# Engineering an antibody Fv against a CoA-binding domain-containing protein

Target, a CoA-binding domain-containing protein: MYGDEAAVRKILTGLGDTWAIVGLSSNQRRAAYGVAEVLQRYGKRVVPVHPKAETVHGEQGYASLADIPFDVDVVDVFVNSDLAGAVADEAVSKGAKAVWFQLDVIDEAAYDRTRAAGLEMVMDRCPAIEIPRLG

Starting Fv, with heavy (HC) and light (LC) chains each numbered sequentially: VH: QVQLQESGPGLVEPSGTLSLTCAVSGGSIHLMSSETWVRQTPGTGLEWIGEIFGTGRTNYNPSLKSRVTISVDKSKNQFSLKLSSVIAADTAAYYCARGNLLRPSSDYWGQGTLVTVSS VL: DIQMTQSPSSLSASVGDRVSITCRASQNAYDDLNWYQQKPGKAPKLLINAARKLQSGVPSRVSGSGSGTDFTLTISSLQSEDFATYYCQQYDEKTITFGQGTKVEIK

Structure prediction before any mutation:
Amino acid sequence: MYGDEAAVRKILTGLGDTWAIVGLSSNQRRAAYGVAEVLQRYGKRVVPVHPKAETVHGEQGYASLADIPFDVDVVDVFVNSDLAGAVADEAVSKGAKAVWFQLDVIDEAAYDRTRAAGLEMVMDRCPAIEIPRLG
Amino acid sequence: QVQLQESGPGLVEPSGTLSLTCAVSGGSIHLMSSETWVRQTPGTGLEWIGEIFGTGRTNYNPSLKSRVTISVDKSKNQFSLKLSSVIAADTAAYYCARGNLLRPSSDYWGQGTLVTVSS
Amino acid sequence: DIQMTQSPSSLSASVGDRVSITCRASQNAYDDLNWYQQKPGKAPKLLINAARKLQSGVPSRVSGSGSGTDFTLTISSLQSEDFATYYCQQYDEKTITFGQGTKVEIK
């Protein structure tokens, strides 16, 4: 479990509201679809990022982080661990404030370098679990 | 351990409404859960009827969509199936199932209940 | 809708045999494919999620492979408890569809 409760709280409540969701497609049975819906209910703006670039939950999608024409606050990663590190590097280049790796998305080297670049980061966590715990 | 139990009438008259309830125990229906109905006949195999997610979003099999309603009662930790205007071809074993989108390995099924549409 | 064509429809095998069951999707289903086992009078049991992810409590002799349109379930050395009917299921789009099933019978 990477990232303490203070990091989780800071990312959910303190770093702004624009979340790029990497791995978010229209597949309603993928965790990304449901978690994005939970984030929207919590007041976040979700930005779908997936090669399909679909509109999801009423938000225009993009094929990559670089294609997003505005700043994002948090990059939330649902892609598998083999791909996640490159996405974290793209989040640093995009100027995000935080990176969030979802359940079972683990890359310790990417965690270390993302934090060294000055971003907040948590790994192996989910907003749908953490938000109820905030109270 | 999460357990599911189907209940409801085993015999329904043609043009009536098939109505089943699935009681969930050992786990709650929550925002990331999914609730599914599937039916099966010996000759046709498994047929997905539809699903409801913890957020209230539904998807239905297009061939049944005009006749199907799936709903959740969170206070009773139950979900239900209504299939209207039934015909003999709706005779089947009906299964409820529950998943967790955060834990795709979580896949729980009821034991199934036979519903006969008698003419 | 994505149609799933499963083959063979049945097979006979002996304990210790290696068997393979295939499913072909009518269009790209990516990795959004499950494999279920069903014994008479019982509900289906999930064996494999996401084409290749083995479920807890499923023996390692069971494996899944493939992506896109072609998927395979393999049992490397059949045991007596493996005689059952197997179904693939795609969940890539709104409509979930199953293959027609493969009955694995004792020879």

All structures and binding changes here were computed predictions, not measurements.

## CDR-H1 and CDR-L2

In round 1, HC M32W/LC K53S was a large predicted gain for binding. HC Met32 had rested against target Gly34, Val35 and Ala128, and the broader tryptophan reached Val38 in place of Val35. LC Lys53 had lacked a stable partner, whereas serine hydrogen-bonded to target Asn80. HC Arg103 also engaged target Leu103, Asp104 and Asp124, although HC Thr55 let go of target Glu37. Better nonpolar coverage and the new polar contacts may both have contributed. This variant became the working design.

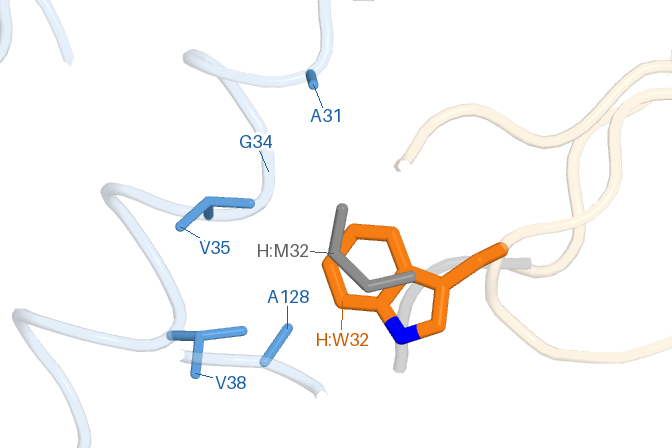
HC M32W, with the old side chain in gray, the new one in orange, and target Gly34, Val35, Val38 and Ala128 in blue. Dashes in these pictures mark polar contacts in a single prediction; a bond that most other predictions lack is treated as absent in the text.

## CDR-H3 and CDR-L3

In round 2, the HC L102F/LC E93R change seemed to hurt predicted binding. HC Leu102 had touched target Cys126, Ala128 and Ile129. Phenylalanine lost Cys126, and its loop neighbors lost contacts with target Asp104, suggesting that the ring fitted less well. LC Arg93 kept the hydrogen bond to target Arg29, which used the binder's backbone, but its reversed charge may also have mattered. Neither swap was kept.

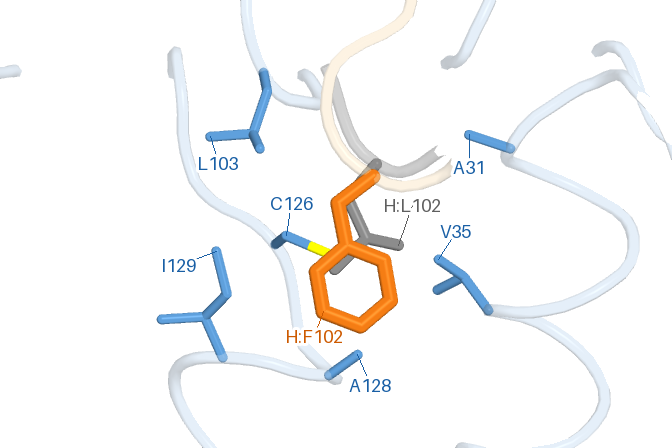
HC L102F beside target Cys126, Ala128 and Ile129.

For HC P104W/LC Y91R in round 3, modelled binding was much lower. HC Pro104 had lain against target Asp104, while LC Tyr91 had leaned on target Arg29 and Arg30 and made backbone hydrogen bonds to Asn27 and Arg29. The variant could not be placed reliably and was dropped. Repulsion between arginines, or crowding by tryptophan, was a possible cause.

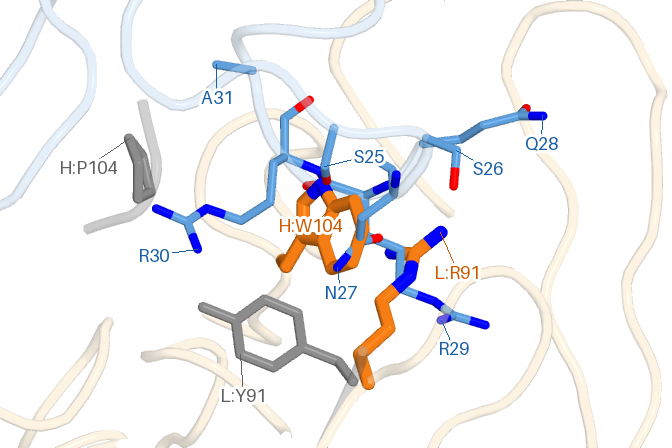
LC Y91R/HC P104W laid onto the earlier pose, near target Asn27, Arg29 and Arg30.

In round 4, variant HC L102F/LC Y91W behaved as a severely compromised binder in the prediction and was discarded. No trustworthy pose showed what replaced the leucine's nonpolar contacts or the tyrosine's fit against target Arg29 and Arg30. Both swaps added bulk where space may have been limited.

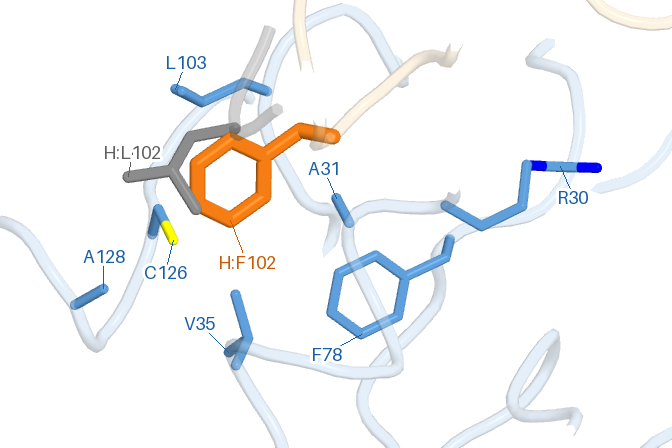
HC L102F laid onto the earlier pose, near target Leu103, Cys126 and Ala128.

## Charged contacts across both chains

Introducing LC D32Q/R52L in round 5 sharply lowered predicted affinity. LC Asp32 had hydrogen-bonded to target Asn27 and formed a salt bridge with Arg30, while LC Arg52 had paired with target Asp82. The new geometry was uncertain, but neither neutral replacement could supply a salt bridge. The working design stayed unchanged.

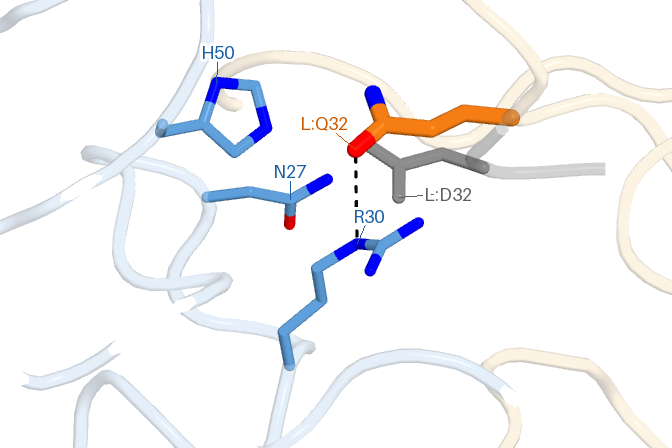
LC D32Q beside target Asn27, Arg30 and His50.

Edited by HC R103Y/LC R52S in round 6, the binder was expected to bind far less strongly. HC Arg103 had formed salt bridges with target Asp104 and Asp124. Tyrosine instead lay against target Arg30, Val79 and Asn80 in a shifted pose, and LC Ser52 found no lasting replacement for the bridge to target Asp82. Losing these charge pairs plausibly unseated the binder, and the variant was set aside.

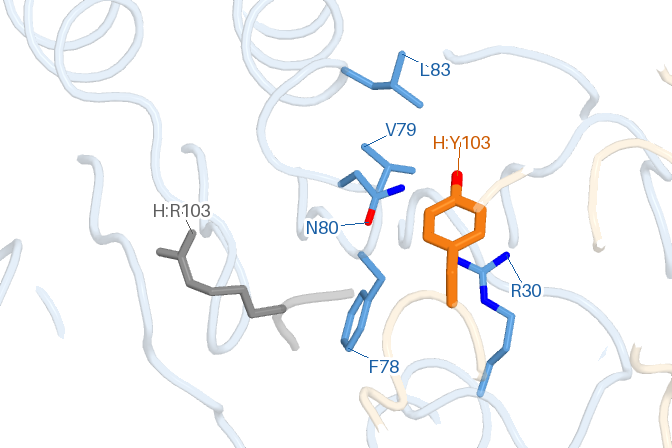
HC R103Y near target Arg30, Val79 and Asn80, with the old binder laid onto the new pose.

In round 7, LC E93R/I96D was a predicted loss for binding and was not retained. LC Asp96 replaced isoleucine's packing against target Arg29 with a salt bridge. However, LC Arg93 approached the similarly charged target Lys52, and LC Lys94 lost its backbone hydrogen bond to target Arg29. A new salt bridge must repay the cost of shedding water, and this one apparently could not offset the accompanying losses.

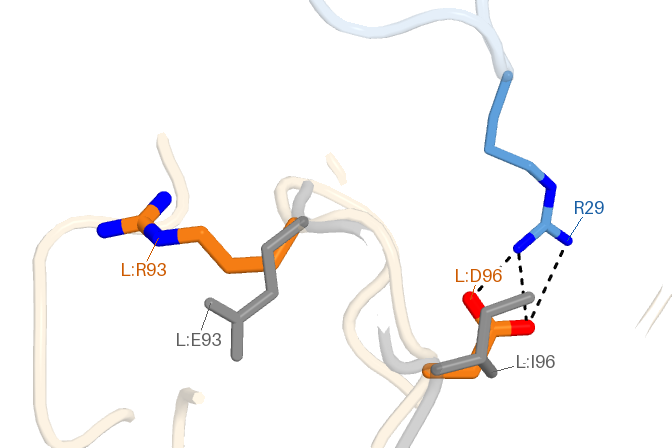
LC E93R/I96D around target Arg29.

## CDR-L1 and the heavy-chain loops

The HC N59Y/LC Y30W change in round 8 appeared to hurt modelled binding badly. HC Asn59 had only grazed target Arg29, whereas LC Tyr30 had covered target His50, Pro51 and Lys52. Both replacements were larger, but without a dependable pose the contacts could not explain the loss. Neither was carried forward.

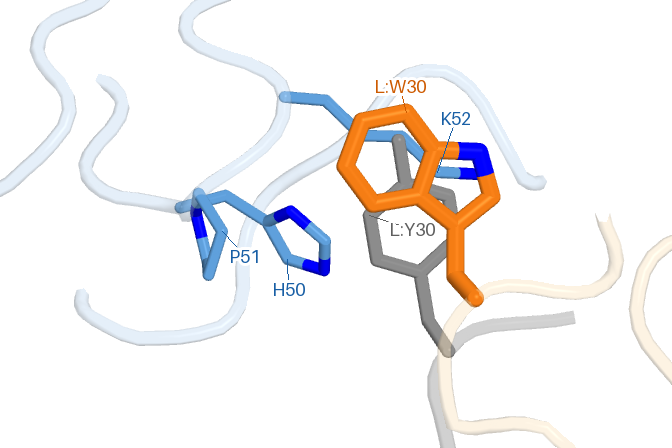
LC Y30W beside target His50, Pro51 and Lys52.

For HC L102F/LC D31S in round 9, computed binding was far lower. HC Phe102 left target Ala128 and Ile129 for Ala31, Phe78 and Leu103, keeping Cys126. LC Ser31 gave up aspartate's salt bridge to target Arg30, and HC Arg103 lost its bridge to target Asp124. The new packing seemingly did not compensate, so the working design stood.

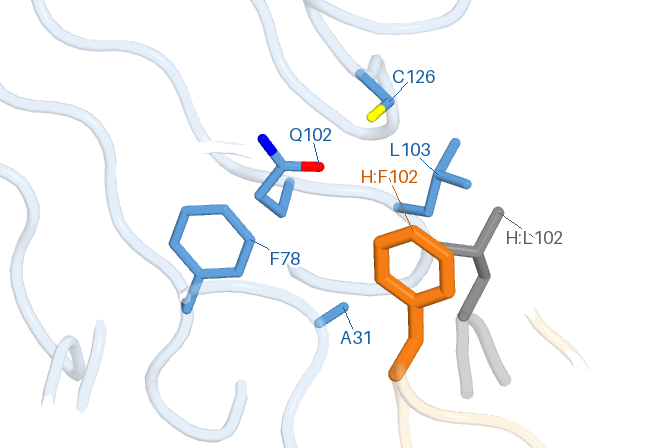
HC L102F near target Ala31, Phe78, Leu103 and Cys126, with the old binder laid onto the new pose.

## CDR-H1 and CDR-L2 revisited

In round 10, variant HC L31R/LC R52S behaved as an improved binder in the prediction and became the working design. LC Ser52 exchanged arginine's salt bridge for hydrogen bonds to target Asn80 and Asp82. HC Leu31 had made no consistent contact, and its replacement sat near target Arg41, a like-charge pairing that did not explain the gain. The short hydroxyl side chain may have suited its polar site, although neither swap was tested alone. Its acceptance here suggested that HC R103Y had been the main liability in round 6.

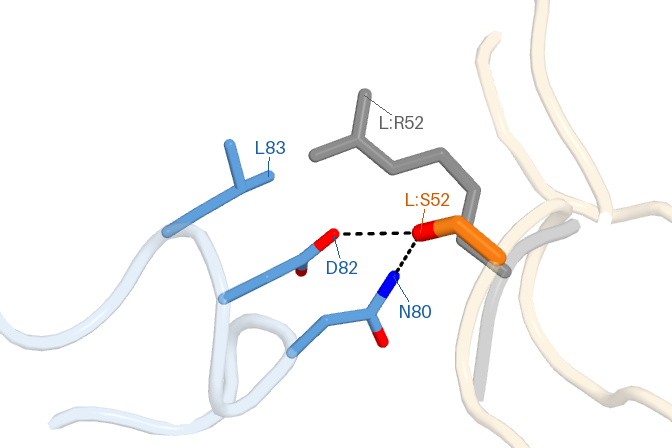
LC R52S beside target Asn80, Asp82 and Leu83.

## CDR-H3 and CDR-L1

Introducing HC L102V/R103F in round 11 greatly reduced predicted affinity. The shorter HC Val102 moved from target Ala128 and Ile129 to Gly34 and Val35. HC Phe103 touched target Leu103 and Ile129 but could not keep the salt bridges to Asp104 and Asp124. As in round 6, an aromatic ring seemed a poor substitute for arginine at this acidic patch. The pair was dropped.

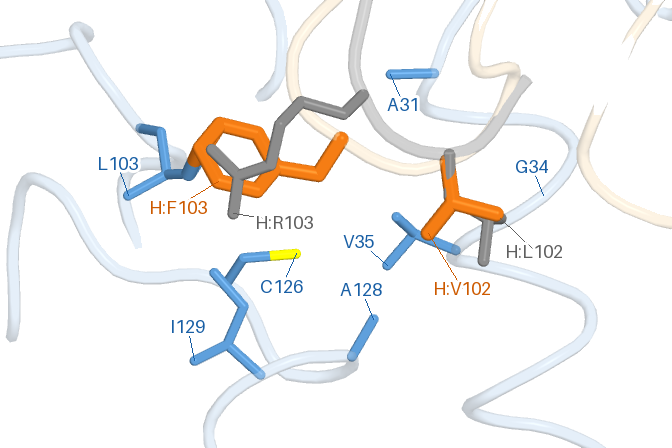
HC L102V/R103F near target Gly34, Val35, Leu103 and Ile129, with the old binder laid onto the new pose.

With HC R103K/LC D32R in round 12, the binder was expected to bind much less strongly, and no reliable pose emerged. Lysine preserved the charge that had faced target Asp104 and Asp124, though not arginine's reach. LC Arg32 put a positive charge where aspartate had paired with target Arg30, making repulsion a likely contributor. Neither swap was adopted.

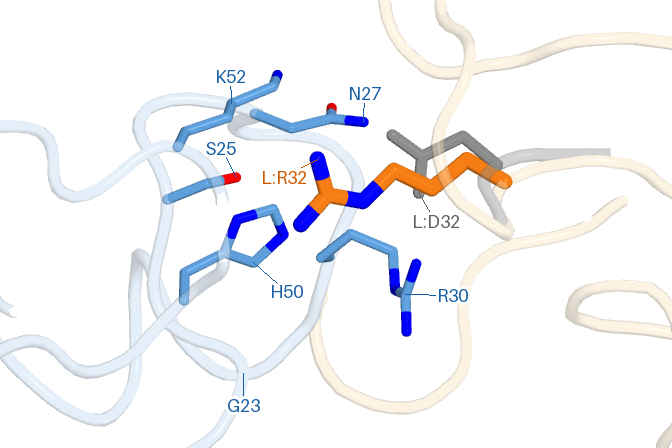
LC D32R laid onto the earlier pose, near target Asn27, Arg30 and His50.

In round 13, HC N100D/P104E was a modelled gain for binding. HC Pro104 had by then only brushed target Leu103 and Asp104. Glutamate settled against target Arg30 and Ala31, forming a salt bridge with the former and a hydrogen bond to the latter's backbone. HC position 100 had no persistent target contact before or after. The contacts therefore pointed to glutamate, although an indirect effect of aspartate remained possible. Both swaps entered the working design.

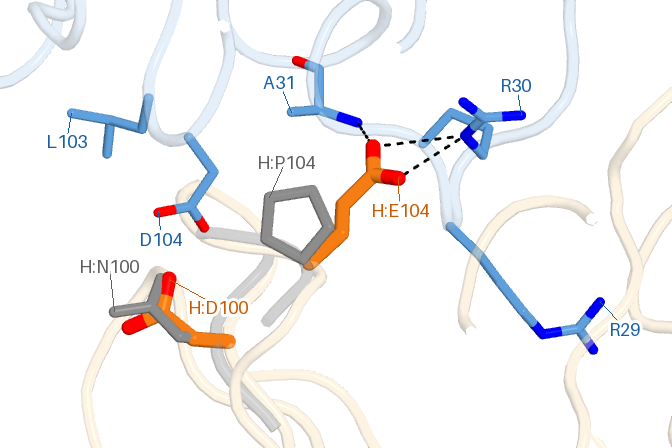
HC P104E/N100D with target Arg30, Ala31, Leu103 and Asp104.

In round 14, the LC Y30G/D32P change seemed to hurt predicted binding severely. Glycine lost tyrosine's contacts with target His50, Pro51 and Lys52. Proline still touched target Arg30 but lacked aspartate's salt bridge and its hydrogen bond to target Asn27. LC Asp31 lost its own bridge to target Arg30, perhaps because glycine and proline altered the loop's shape. The variant was discarded.

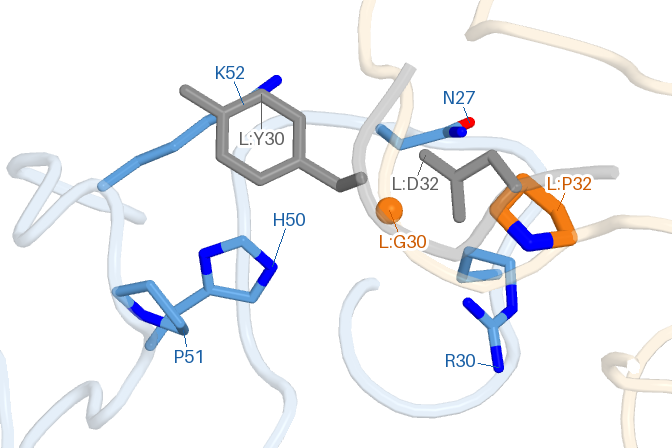
LC Y30G/D32P beside target Asn27, Arg30, His50, Pro51 and Lys52.

## The whole interface

The best design came from round 13 and combined HC L31R/M32W/N100D/P104E with LC R52S/K53S. It was predicted to bind far better than the start, with a confidently modelled interface.

Final sequence: VH: QVQLQESGPGLVEPSGTLSLTCAVSGGSIHRWSSETWVRQTPGTGLEWIGEIFGTGRTNYNPSLKSRVTISVDKSKNQFSLKLSSVIAADTAAYYCARGDLLRESSDYWGQGTLVTVSS VL: DIQMTQSPSSLSASVGDRVSITCRASQNAYDDLNWYQQKPGKAPKLLINAASSLQSGVPSRVSGSGSGTDFTLTISSLQSEDFATYYCQQYDEKTITFGQGTKVEIK

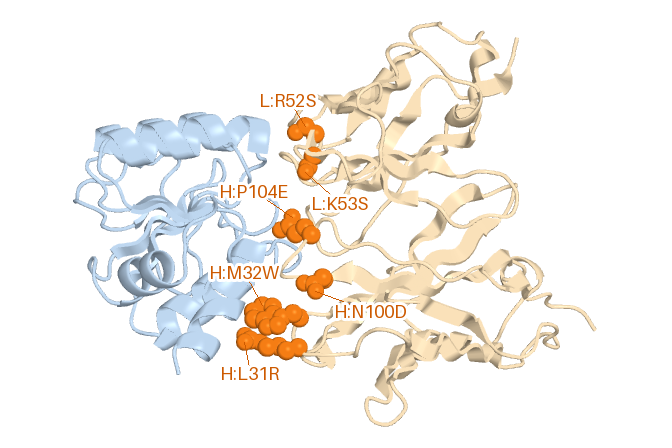
The final complex, with the target in pale blue, the binder in pale orange, and side chains that differ from the start as orange spheres.

The predictions favored acidic side chains around target Arg30, supplied by LC Asp31, LC Asp32 and HC Glu104. Target Arg29 was held by a salt bridge from HC Glu51, hydrogen bonds from the CDR-L3 backbone, and packing from HC Phe53, HC Leu101, LC Tyr91 and LC Ile96. The favored designs also placed HC Arg103 at target Asp104 and a small polar residue, LC Ser52, at target Asn80. Nonpolar coverage came from HC Trp32 over target Gly34 and Val38, HC Leu102 against target Ala128 and Ile129, and LC Tyr30 along target His50 to Lys52.

The predictions disfavored variants that removed the CDR-L1 acids, replaced HC Leu102, HC Arg103, LC Tyr30 or LC Tyr91, or put arginine at LC position 93. Because every round paired its swaps, these preferences applied most securely to the combinations tried.